# An antibody Fv against a HicB family antitoxin

The starting design is an antibody Fv that lies across a helix, a loop and several strands of its target, a type II toxin-antitoxin system HicB family antitoxin from Chloroflexota. All structures and binding effects here come from computation, not measurement, and may be mistaken.

Target: MTQRFAISVALDDYGHLTGSVPALEGCAATGRDMEEMLERLEEEVKLQLTDRGEIDGDIELVGYDIRVV

Starting design: VH: EVQLVESGGDLVKPGGSLKLSCAASGFIFSKYWMSWVRQTPDKRLEWVATIKGDGSDTYYPDTVKGRFTISRDNAKNTLYLQMSSLKSEDTAMYYCTRFLGGSSSPGRILRYWGQGTSVTVSS VL: NIMMTQSPSSLAVSAGEKVTMNCKSSQSLSYGSPPYNNLAWYQQKPGQSPKLLIYWASKRASGVPDRFTGSGSGTDFTLTISSVQTEDLAVYYCHQSDRDYSFTFGGGTKLEIK

Folding the sequences together gives this model.
């Protein structure tokens, strides 16, 4: 089964991207670009789900909003 | 359920040494950064040490650098704080803490705290 | 080092009242937009360990009642309790966690219930 998580993305004051998963407490990751940030964010999602025994197949990150000042 | 249980606090004389332990359970220990934070008798909270999940990086404030060593044994799910050259100002309740997110998380938010272990440094 | 200053140092209110307490940092804690702030609030009830209430300035930790609200950005942050309960008697600490691993706590605000 594929578990889908909506994400929110922001550009920080060092020019890096930070993504977060609002549905998961404190679930966020930072990367130099979108690809790196998404890879790290997926790792954080998997970690949280594994700790809770809630892994149920593949993870998909969907629907993001990029916010820049 | 995340549990953190500190032990090893004691009464020691100035100049002495002490090793604190923190037994962790309920999460994948090696994937999380851990910290020690102390609370002095006047109730101020002070950061003491931080260690990366795999143990490869450690960080300390100047107040304890060179005297305290944080370490971890990921096979035993245990965090340690080796203290030496203890001073009266090291008297505090020492808390084991776990970060909110895993190693890729940007924040150093202290999500879980143990019950603490008391260290008294007195003549 | 980033210095964190909390005010007031103590206050006393009746149950049901609104409480506001403040935390000011010596340097900006903001990361871009919207307010991703490197600030947390902790509650410590008598005889207990600190407990996370708010992270990233405004996000409630799991299990924290809706009456607790964090707000602010940059250097000025606020914790608000909309209707204080008797079990809210505690010391409240703000805490910054910087990218350079320098961690500092405010001196705390002691809340008493009349």
């Amino acid at each position: 089964m594929t578990q889908r998580f909506a994400i929110s993305v922001a550009l920080d004051d060092y020019g890096h991207l930070t993504g977060s998963v609002p549905a998961l407490e404190g679930c966020a990751a930072t990367g130099r670009d979108m690809e790196e940030m998404l890879e790290r964010l997926e790792e954080e999602v998997k970690l949280q789900l594994t700790d809770r025994g809630e892994i149920d197949g593949d993870i998909e990150l969907v629907g993001y909003d990029i916010r820049v000042v | 359920e995340v549990q953190l249980v500190e032990s090893g606090g004691d009464l020691v004389k100035p100049g002495g040494s002490l090793k604190l332990s923190c037994a962790a359970s309920g999460f994948i220990f090696s994937k999380y950064w851990m910290s020690w934070v102390r609370q002095t008798p006047d109730k101020r909270l002070e950061w003491v040490a931080t260690i990366k999940g795999d143990g490869s990086d450690t960080y300390y404030p100047d107040t304890v650098k060179g005297r305290f060593t944080i370490s971890r044994d990921n096979a035993k799910n245990t965090l340690y704080l080796q203290m030496s050259s203890l001073k009266s100002e090291d008297t505090a309740m020492y808390y084991c803490t776990r970060f909110l997110g895993g190693s890729s998380s940007p924040g150093r938010i202290l999500r879980y705290w143990g019950q603490g272990t008391s260290v008294t440094v007195s003549s | 080092n980033i210095m964190m200053t909390q005010s007031p140092s103590s206050l006393a209110v009746s149950a049901g009242e609104k409480v506001t307490m403040n935390c000011k940092s010596s340097q900006s804690l903001s990361y871009g937009s919207p307010p991703y702030n490197n600030l947390a609030w902790y509650q410590q009830k008598p005889g207990q360990s600190p407990k996370l209430l708010i992270y990233w300035a405004s996000k409630r930790a799991s299990g924290v009642p809706d009456r607790f609200t964090g707000s602010g950005s940059g250097t000025d942050f606020t914790l608000t309790i909309s209707s204080v309960q008797t079990e809210d008697l505690a010391v409240y600490y703000c805490h910054q966690s910087d990218r350079d691993y320098s961690f500092t706590f405010g001196g705390g605000t002691k809340l008493e219930i009349k």

Numbering is sequential along each chain. The heavy chain covers the target helix, with CDR-H1 at Leu47, Thr50 and Asp51, and CDR-H3 at Arg40 and Glu44. CDR-H3 and the light-chain CDR-L2 region share the target's Glu25–Gly26 loop and Ala28, while CDR-L1 and CDR-L3 reach Val69, Asp12 and Tyr14. Each step alters the template, meaning the best design so far.

## Step 1: heavy-chain Tyr32Phe and Leu100Phe

With both phenylalanines in place, the design ranks far lower than the template. Tyr32 hydrogen-bonds to target Asp51, which phenylalanine cannot do, and Leu100 rests against target Glu25 and Gly26, where a ring may fit poorly. The variant has no reliable pose in which to check either idea.

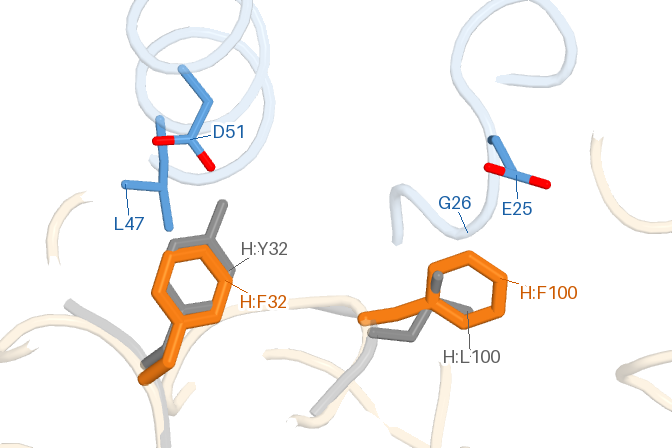
Heavy-chain Tyr32Phe and Leu100Phe near target Glu25, Gly26, Leu47 and Asp51, with old side chains gray, new ones orange and target residues blue. Only one of the repeated predictions is pictured each time, with dashes for its possible hydrogen bonds; the text goes by what most predictions agree on, which may be fewer bonds.

## Step 2: heavy-chain Gly101Lys and light-chain Ala61Leu

This pair is expected to hurt badly. Gly101 grazes target Gly26 and Glu44, and Ala61 just reaches Glu25. Lysine might seem a natural partner for the acid, but no convincing complex emerges, perhaps because these small residues leave little room for growth.

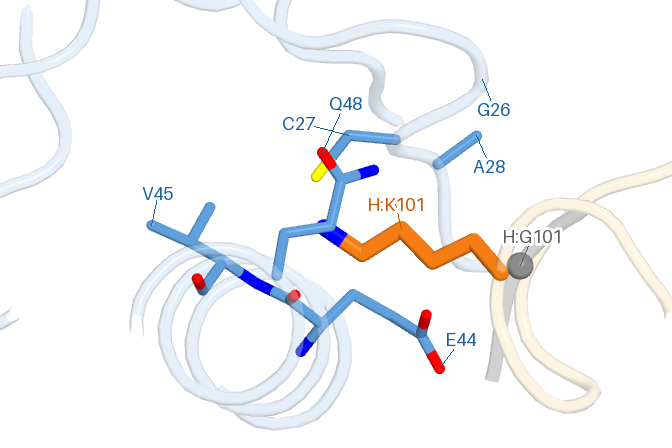
Heavy-chain Gly101Lys, laid onto the template's pose, near target Gly26, Ala28, Glu44 and Gln48.

## Step 3: heavy-chain Ser105Tyr and Pro106Met

Enlarging these CDR-H3 neighbors sends the design far down the ranking. Ser105 sits lightly among target Gly26, Ala28 and Glu44, and Pro106 lies against Ala28. Added bulk and the loss of proline's rigidity could each explain why the binding mode becomes uncertain.

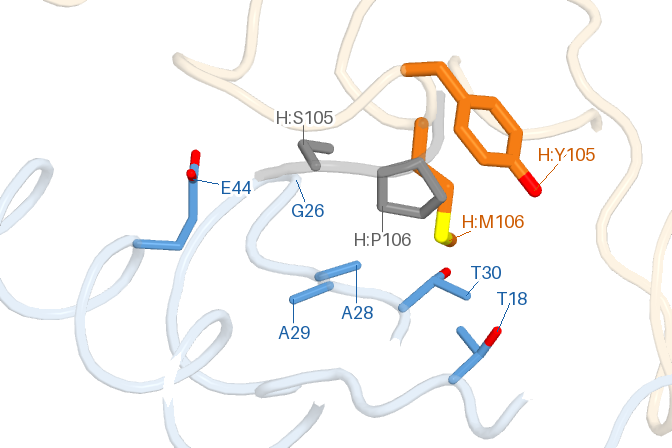
Heavy-chain Ser105Tyr and Pro106Met near target Gly26, Ala28 and Glu44.

## Step 4: heavy-chain Ile28Gly and Gly102Phe, light-chain Ser62Gly and Arg99Gln

Together these substitutions rank much lower. Glycine removes the Ile28 side chain from target Leu47 and Thr50, and glutamine cannot keep Arg99's salt bridge to Asp12. Gly102 and Ser62 use their backbones to bond to target Glu44 and Glu25, respectively. Without a trustworthy pose, the damage cannot be apportioned.

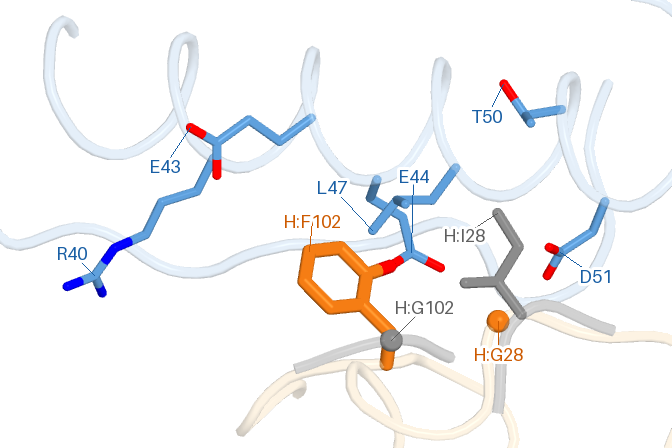
Heavy-chain Ile28Gly and Gly102Phe near target Glu44, Leu47, Thr50 and Asp51.

## Step 5: heavy-chain Ser104Asn and Pro106Met, light-chain Ser62Arg

The combination is expected to hurt severely. Ser104 nestles against target Arg40 and Glu44, bonding to the latter through its backbone, and asparagine may be too large there. Pro106 on target Ala28 and Ser62 at Glu25 also give way to longer residues, and the Fv finds no settled position.

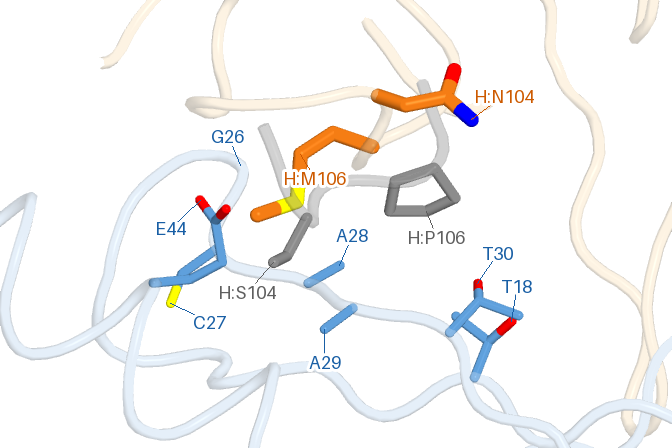
Heavy-chain Ser104Asn and Pro106Met, laid onto the template's pose, near target Ala28 and Glu44.

## Step 6: heavy-chain Gly102Asn and light-chain Trp56Phe

These two substitutions rank far below the template. Trp56 covers target Gly26 and Ala28, small residues that suit a broad ring, and phenylalanine offers less cover. Asparagine may also disturb the backbone that Gly102 presents to target Glu44. No dependable pose is available to test this.

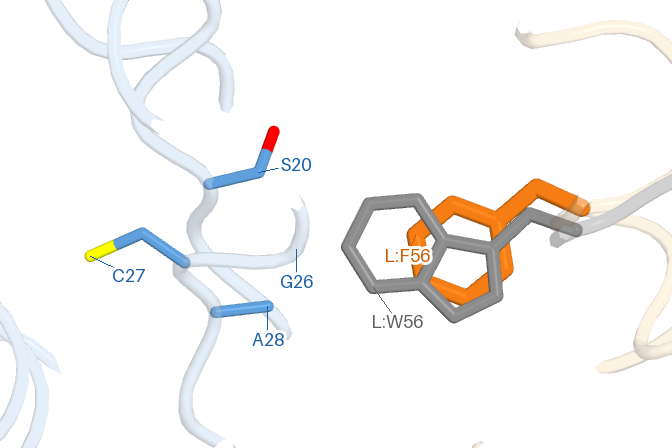
Light-chain Trp56Phe, laid onto the template's pose, near target Ser20, Gly26, Cys27 and Ala28.

## Step 7: heavy-chain Ile28Thr and light-chain Pro35Glu

This pair is expected to help. Thr28 gives up isoleucine's packing against target Leu47 and Thr50, but keeps the backbone bond to Asp51 and adds one from its hydroxyl. In CDR-L1, Pro35 has no lasting contact, whereas Glu35 forms a salt bridge with target Arg67. Either polar pairing could supply the gain, and both enter the template.

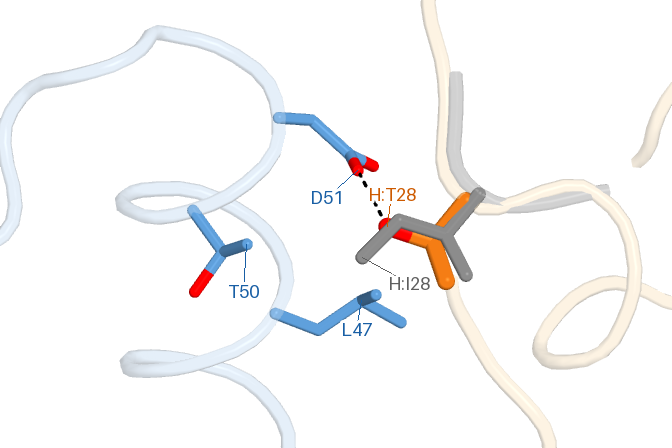
Heavy-chain Ile28Thr near target Leu47, Thr50 and Asp51.

## Step 8: heavy-chain Leu100Asp, Gly102Ile and Ser105Ala

Rewriting CDR-H3 this way ranks far lower. Aspartate puts a negative charge where Leu100 meets target Glu25, isoleucine adds a branched side chain beside Glu44, and Ser105 loses its hydroxyl. Repulsion and crowding are plausible, though the docking is too uncertain to show them.

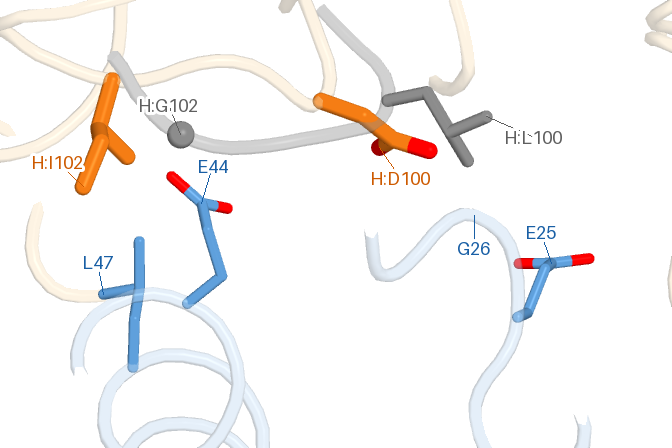
Heavy-chain Leu100Asp and Gly102Ile, laid onto the template's pose, near target Glu25, Gly26, Glu44 and Leu47.

## Step 9: heavy-chain Tyr32Phe, light-chain Tyr31Ile, Tyr55Phe and Arg99Lys

The variant ranks lower than the template. Phe32 still meets target Leu47, and framework Phe55 still covers Glu25 and Gly26, but the tyrosines' hydrogen bonds to Asp51 and the Gly26 backbone disappear. Ile31 and Lys99 both let go of target Tyr14. The rings evidently preserve packing, while the lost hydroxyls probably contribute to the decline.

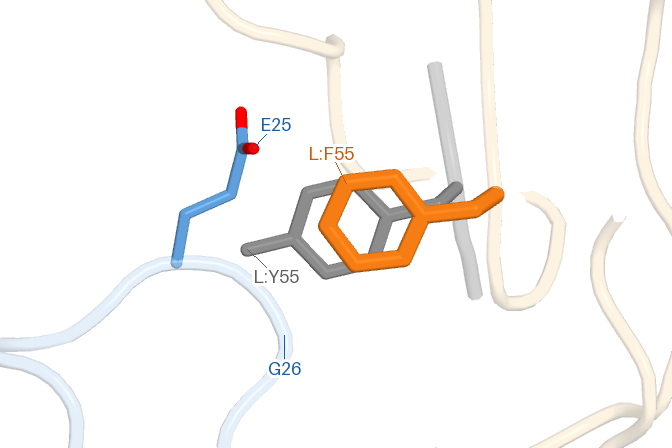
Light-chain Tyr55Phe near target Glu25 and Gly26.

## Step 10: heavy-chain Gly102Arg, light-chain Tyr31His and Arg99Met

These substitutions are expected to hurt. Arg102 forms salt bridges with target Glu43 and Glu44 and touches Leu47, but its backbone bond to Glu44 goes, as does heavy-chain Ser104's hold on Arg40 and Glu44. His31 only skims target Tyr14, and Met99 leaves it. The new charge pairs apparently do not repay these losses.

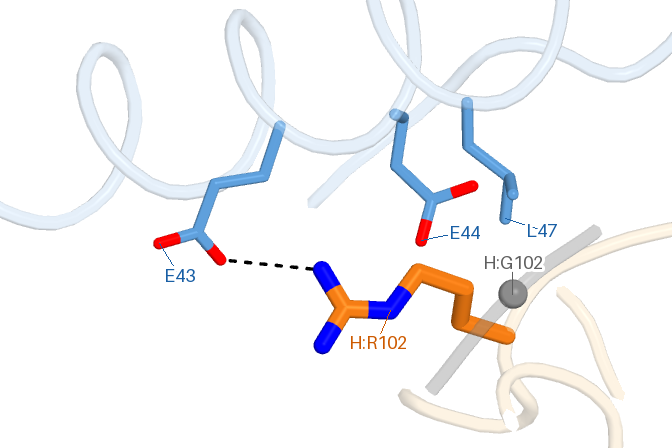
Heavy-chain Gly102Arg near target Glu43, Glu44 and Leu47.

## Step 11: heavy-chain Phe27His and light-chain Ser33Arg

The design with this pair ranks lower. Ser33 only brushes target Ala10, whereas Arg33 pairs with Asp13, bonds backbone to backbone with Leu11 and touches Val69. Light-chain Pro34 gains contacts too, and His27 stays as marginal at target Asp51 as Phe27. The contacts do not explain the drop.

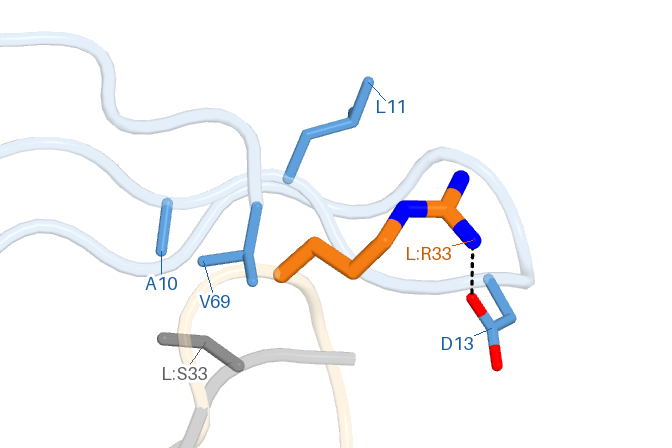
Light-chain Ser33Arg near target Ala10, Leu11, Asp13 and Val69.

## Step 12: heavy-chain Ser103His and Ile109Thr, light-chain Ser33Asn and Tyr36Phe

This set ranks higher and becomes the template. Asn33 gains a hydrogen bond to target Thr18, and Phe36 stays against Thr18 and Ser20 without tyrosine's bond to Ser20. His103 loses serine's backbone bond to target Glu44, while position 109 remains off the interface. Asn33 is the visible gain, but nothing isolates its contribution.

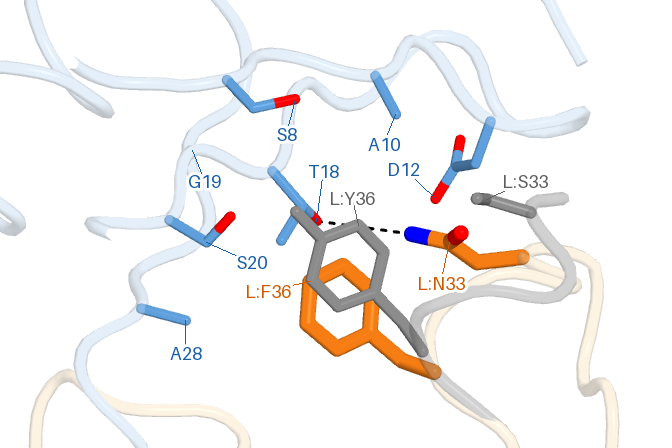
Light-chain Ser33Asn and Tyr36Phe near target Ala10, Thr18 and Ser20.

## Step 13: heavy-chain Pro106Phe, light-chain Phe36Gln and Trp56Leu

A large setback is predicted for this trio. Leu56 loses tryptophan's contact with target Gly26 and Ala28, and Gln36 trades ring packing for a hydrogen bond to Thr18. Phe106 shifts from Ala28 and Ala29 to Thr18 and Ala28, while heavy-chain Ser104 loses contacts with the helix. Lost aromatic cover and a disturbed CDR-H3 probably both matter.

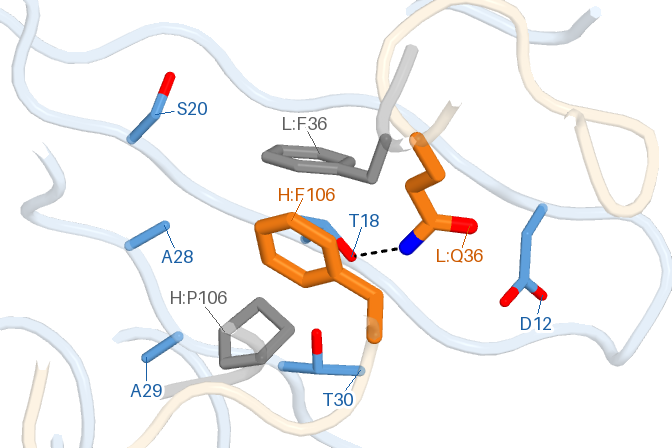
Heavy-chain Pro106Phe and light-chain Phe36Gln near target Thr18, Ser20, Ala28 and Ala29.

## Step 14: heavy-chain Phe27Asn and Pro106Ser

These smaller, polar residues rank far lower. Ser106 keeps only a trace of proline's contact with target Ala28, and Ser104 slips from Arg40 and Glu43. Asn27 grazes Thr50 instead of Asp51. Heavy-chain Thr28 loses its backbone bond to Asp51, although it gains packing and heavy-chain Arg98 picks up that acid. Both loops seem to have shifted.

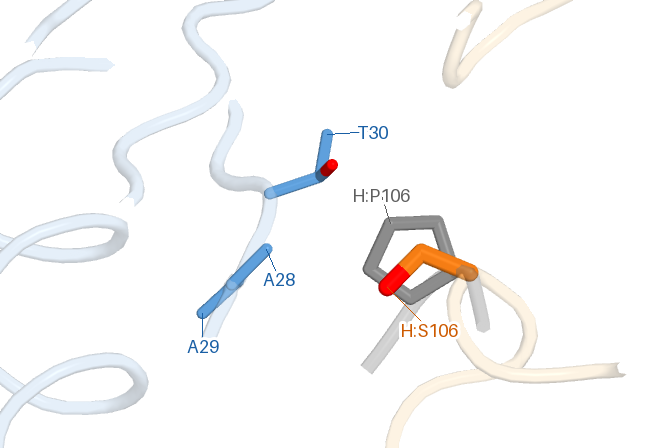
Heavy-chain Pro106Ser near target Ala28, Ala29 and Thr30.

## Step 15: heavy-chain Trp33Tyr, light-chain Asn37Ile and Tyr101Phe

This combination is expected to help, and it is carried forward. None of these positions holds a steady target contact before or after, and heavy-chain Ser104 even loses a hydrogen bond to target Glu43. Better support for the loops is conceivable, but the contacts leave the gain unexplained.

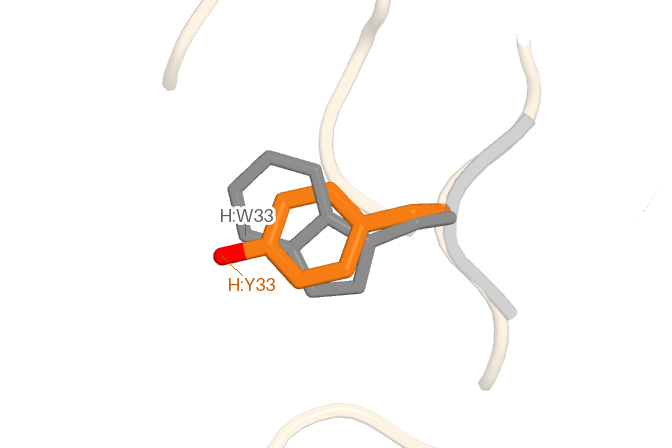
Heavy-chain Trp33Tyr, with no target residue close enough to draw.

## Step 16: heavy-chain Leu100Ala and Ser105Arg, light-chain Tyr55Leu

The resulting design falls far in the ranking. Leu100 and Tyr55 jointly cover target Glu25 and Gly26, so shrinking both probably strips that patch, along with tyrosine's hydrogen bond. Ser105 now bonds through its backbone to target Glu44, where arginine may not fit. The model cannot place this variant with confidence.

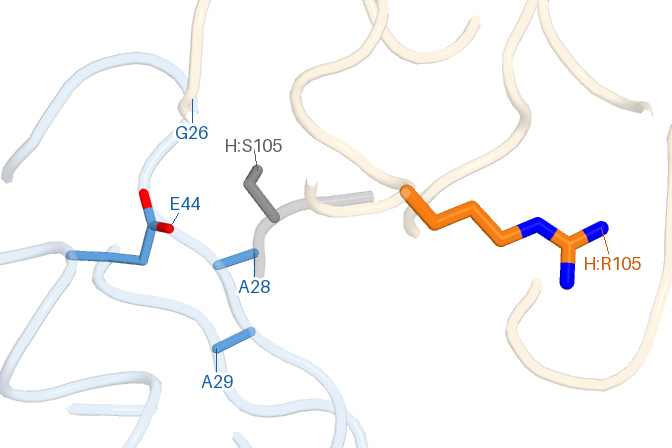
Heavy-chain Ser105Arg, laid onto the template's pose, near target Gly26, Ala28, Ala29 and Glu44.

## Step 17: heavy-chain Phe27Tyr and Leu100Asn

This pair is expected to hurt. Tyr27 leans on target Asp51 just as Phe27 now does, but Asn100 hardly reaches Glu25 and Gly26. Light-chain Ser62 gains a hydrogen bond to Glu25, yet the lost leucine packing looks the likelier influence.

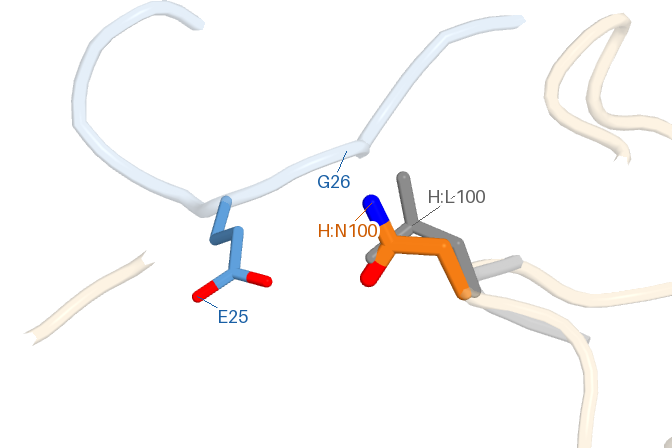
Heavy-chain Leu100Asn near target Glu25 and Gly26.

## Step 18: heavy-chain Gly102Tyr and Pro106Met, light-chain Glu35Gln

These substitutions rank far beneath the template. Tyr102 keeps the backbone bond to target Glu44 and reaches Leu47, and Met106 still meets Ala28. However, heavy-chain Ser104 releases Arg40 and Glu44, with His103 meeting Arg40 instead, and neutral Gln35 loses the Arg67 salt bridge. As with Arg102, bulk here may displace Ser104.

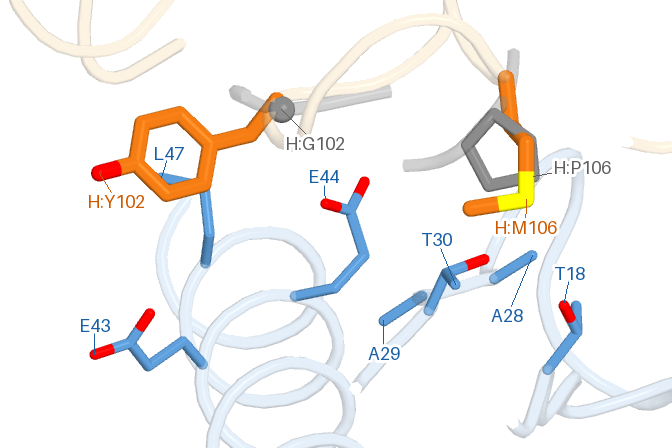
Heavy-chain Gly102Tyr and Pro106Met near target Ala28, Glu44 and Leu47.

## The final design and what the target wants

The best design comes from step 15 and includes the substitutions of steps 7 and 12. It ranks far higher than the start, with moderate confidence in its predicted interface.

Final design: VH: EVQLVESGGDLVKPGGSLKLSCAASGFTFSKYYMSWVRQTPDKRLEWVATIKGDGSDTYYPDTVKGRFTISRDNAKNTLYLQMSSLKSEDTAMYYCTRFLGGHSSPGRTLRYWGQGTSVTVSS VL: NIMMTQSPSSLAVSAGEKVTMNCKSSQSLSYGNPEFINLAWYQQKPGQSPKLLIYWASKRASGVPDRFTGSGSGTDFTLTISSVQTEDLAVYYCHQSDRDFSFTFGGGTKLEIK

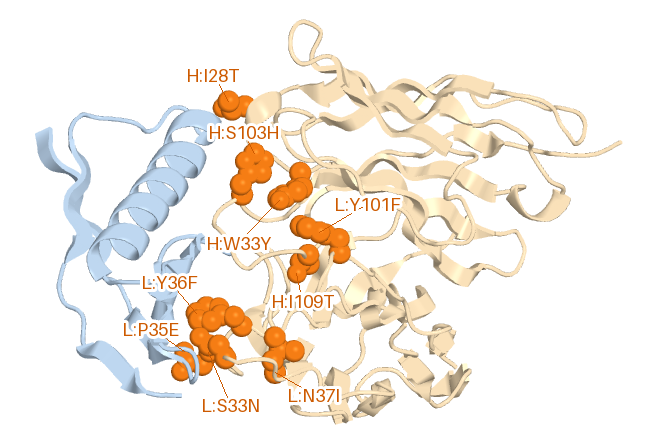
The final complex, with the target pale blue, the binder pale orange and side chains that differ from the start as orange spheres.

Since substitutions always came in groups, individual preferences are inferences. Along the target helix, the predictions favor hydroxyls at heavy-chain Thr28 and Tyr32 for Asp51, and a compact CDR-H3 whose Gly102, Ser104 and Ser105 offer their backbones to Glu44. Around target Glu25, Gly26 and Ala28, they favor nonpolar cover from heavy-chain Leu100 and Pro106 and light-chain Tyr55 and Trp56, with heavy-chain Arg111 and light-chain Ser62 pairing with Glu25. On the strands, they favor an acid at light-chain 35 for Arg67, a ring at 36 over Thr18 and Ser20, and asparagine at 33, which ends up against Val69.

The predictions argue against enlarging the small CDR-H3 residues at 101, 102, 104 and 105, replacing Leu100 or Pro106, or shrinking the aromatics over Gly26. They also discourage adding arginine simply because the target is acidic, since variants that gain salt bridges this way still rank lower.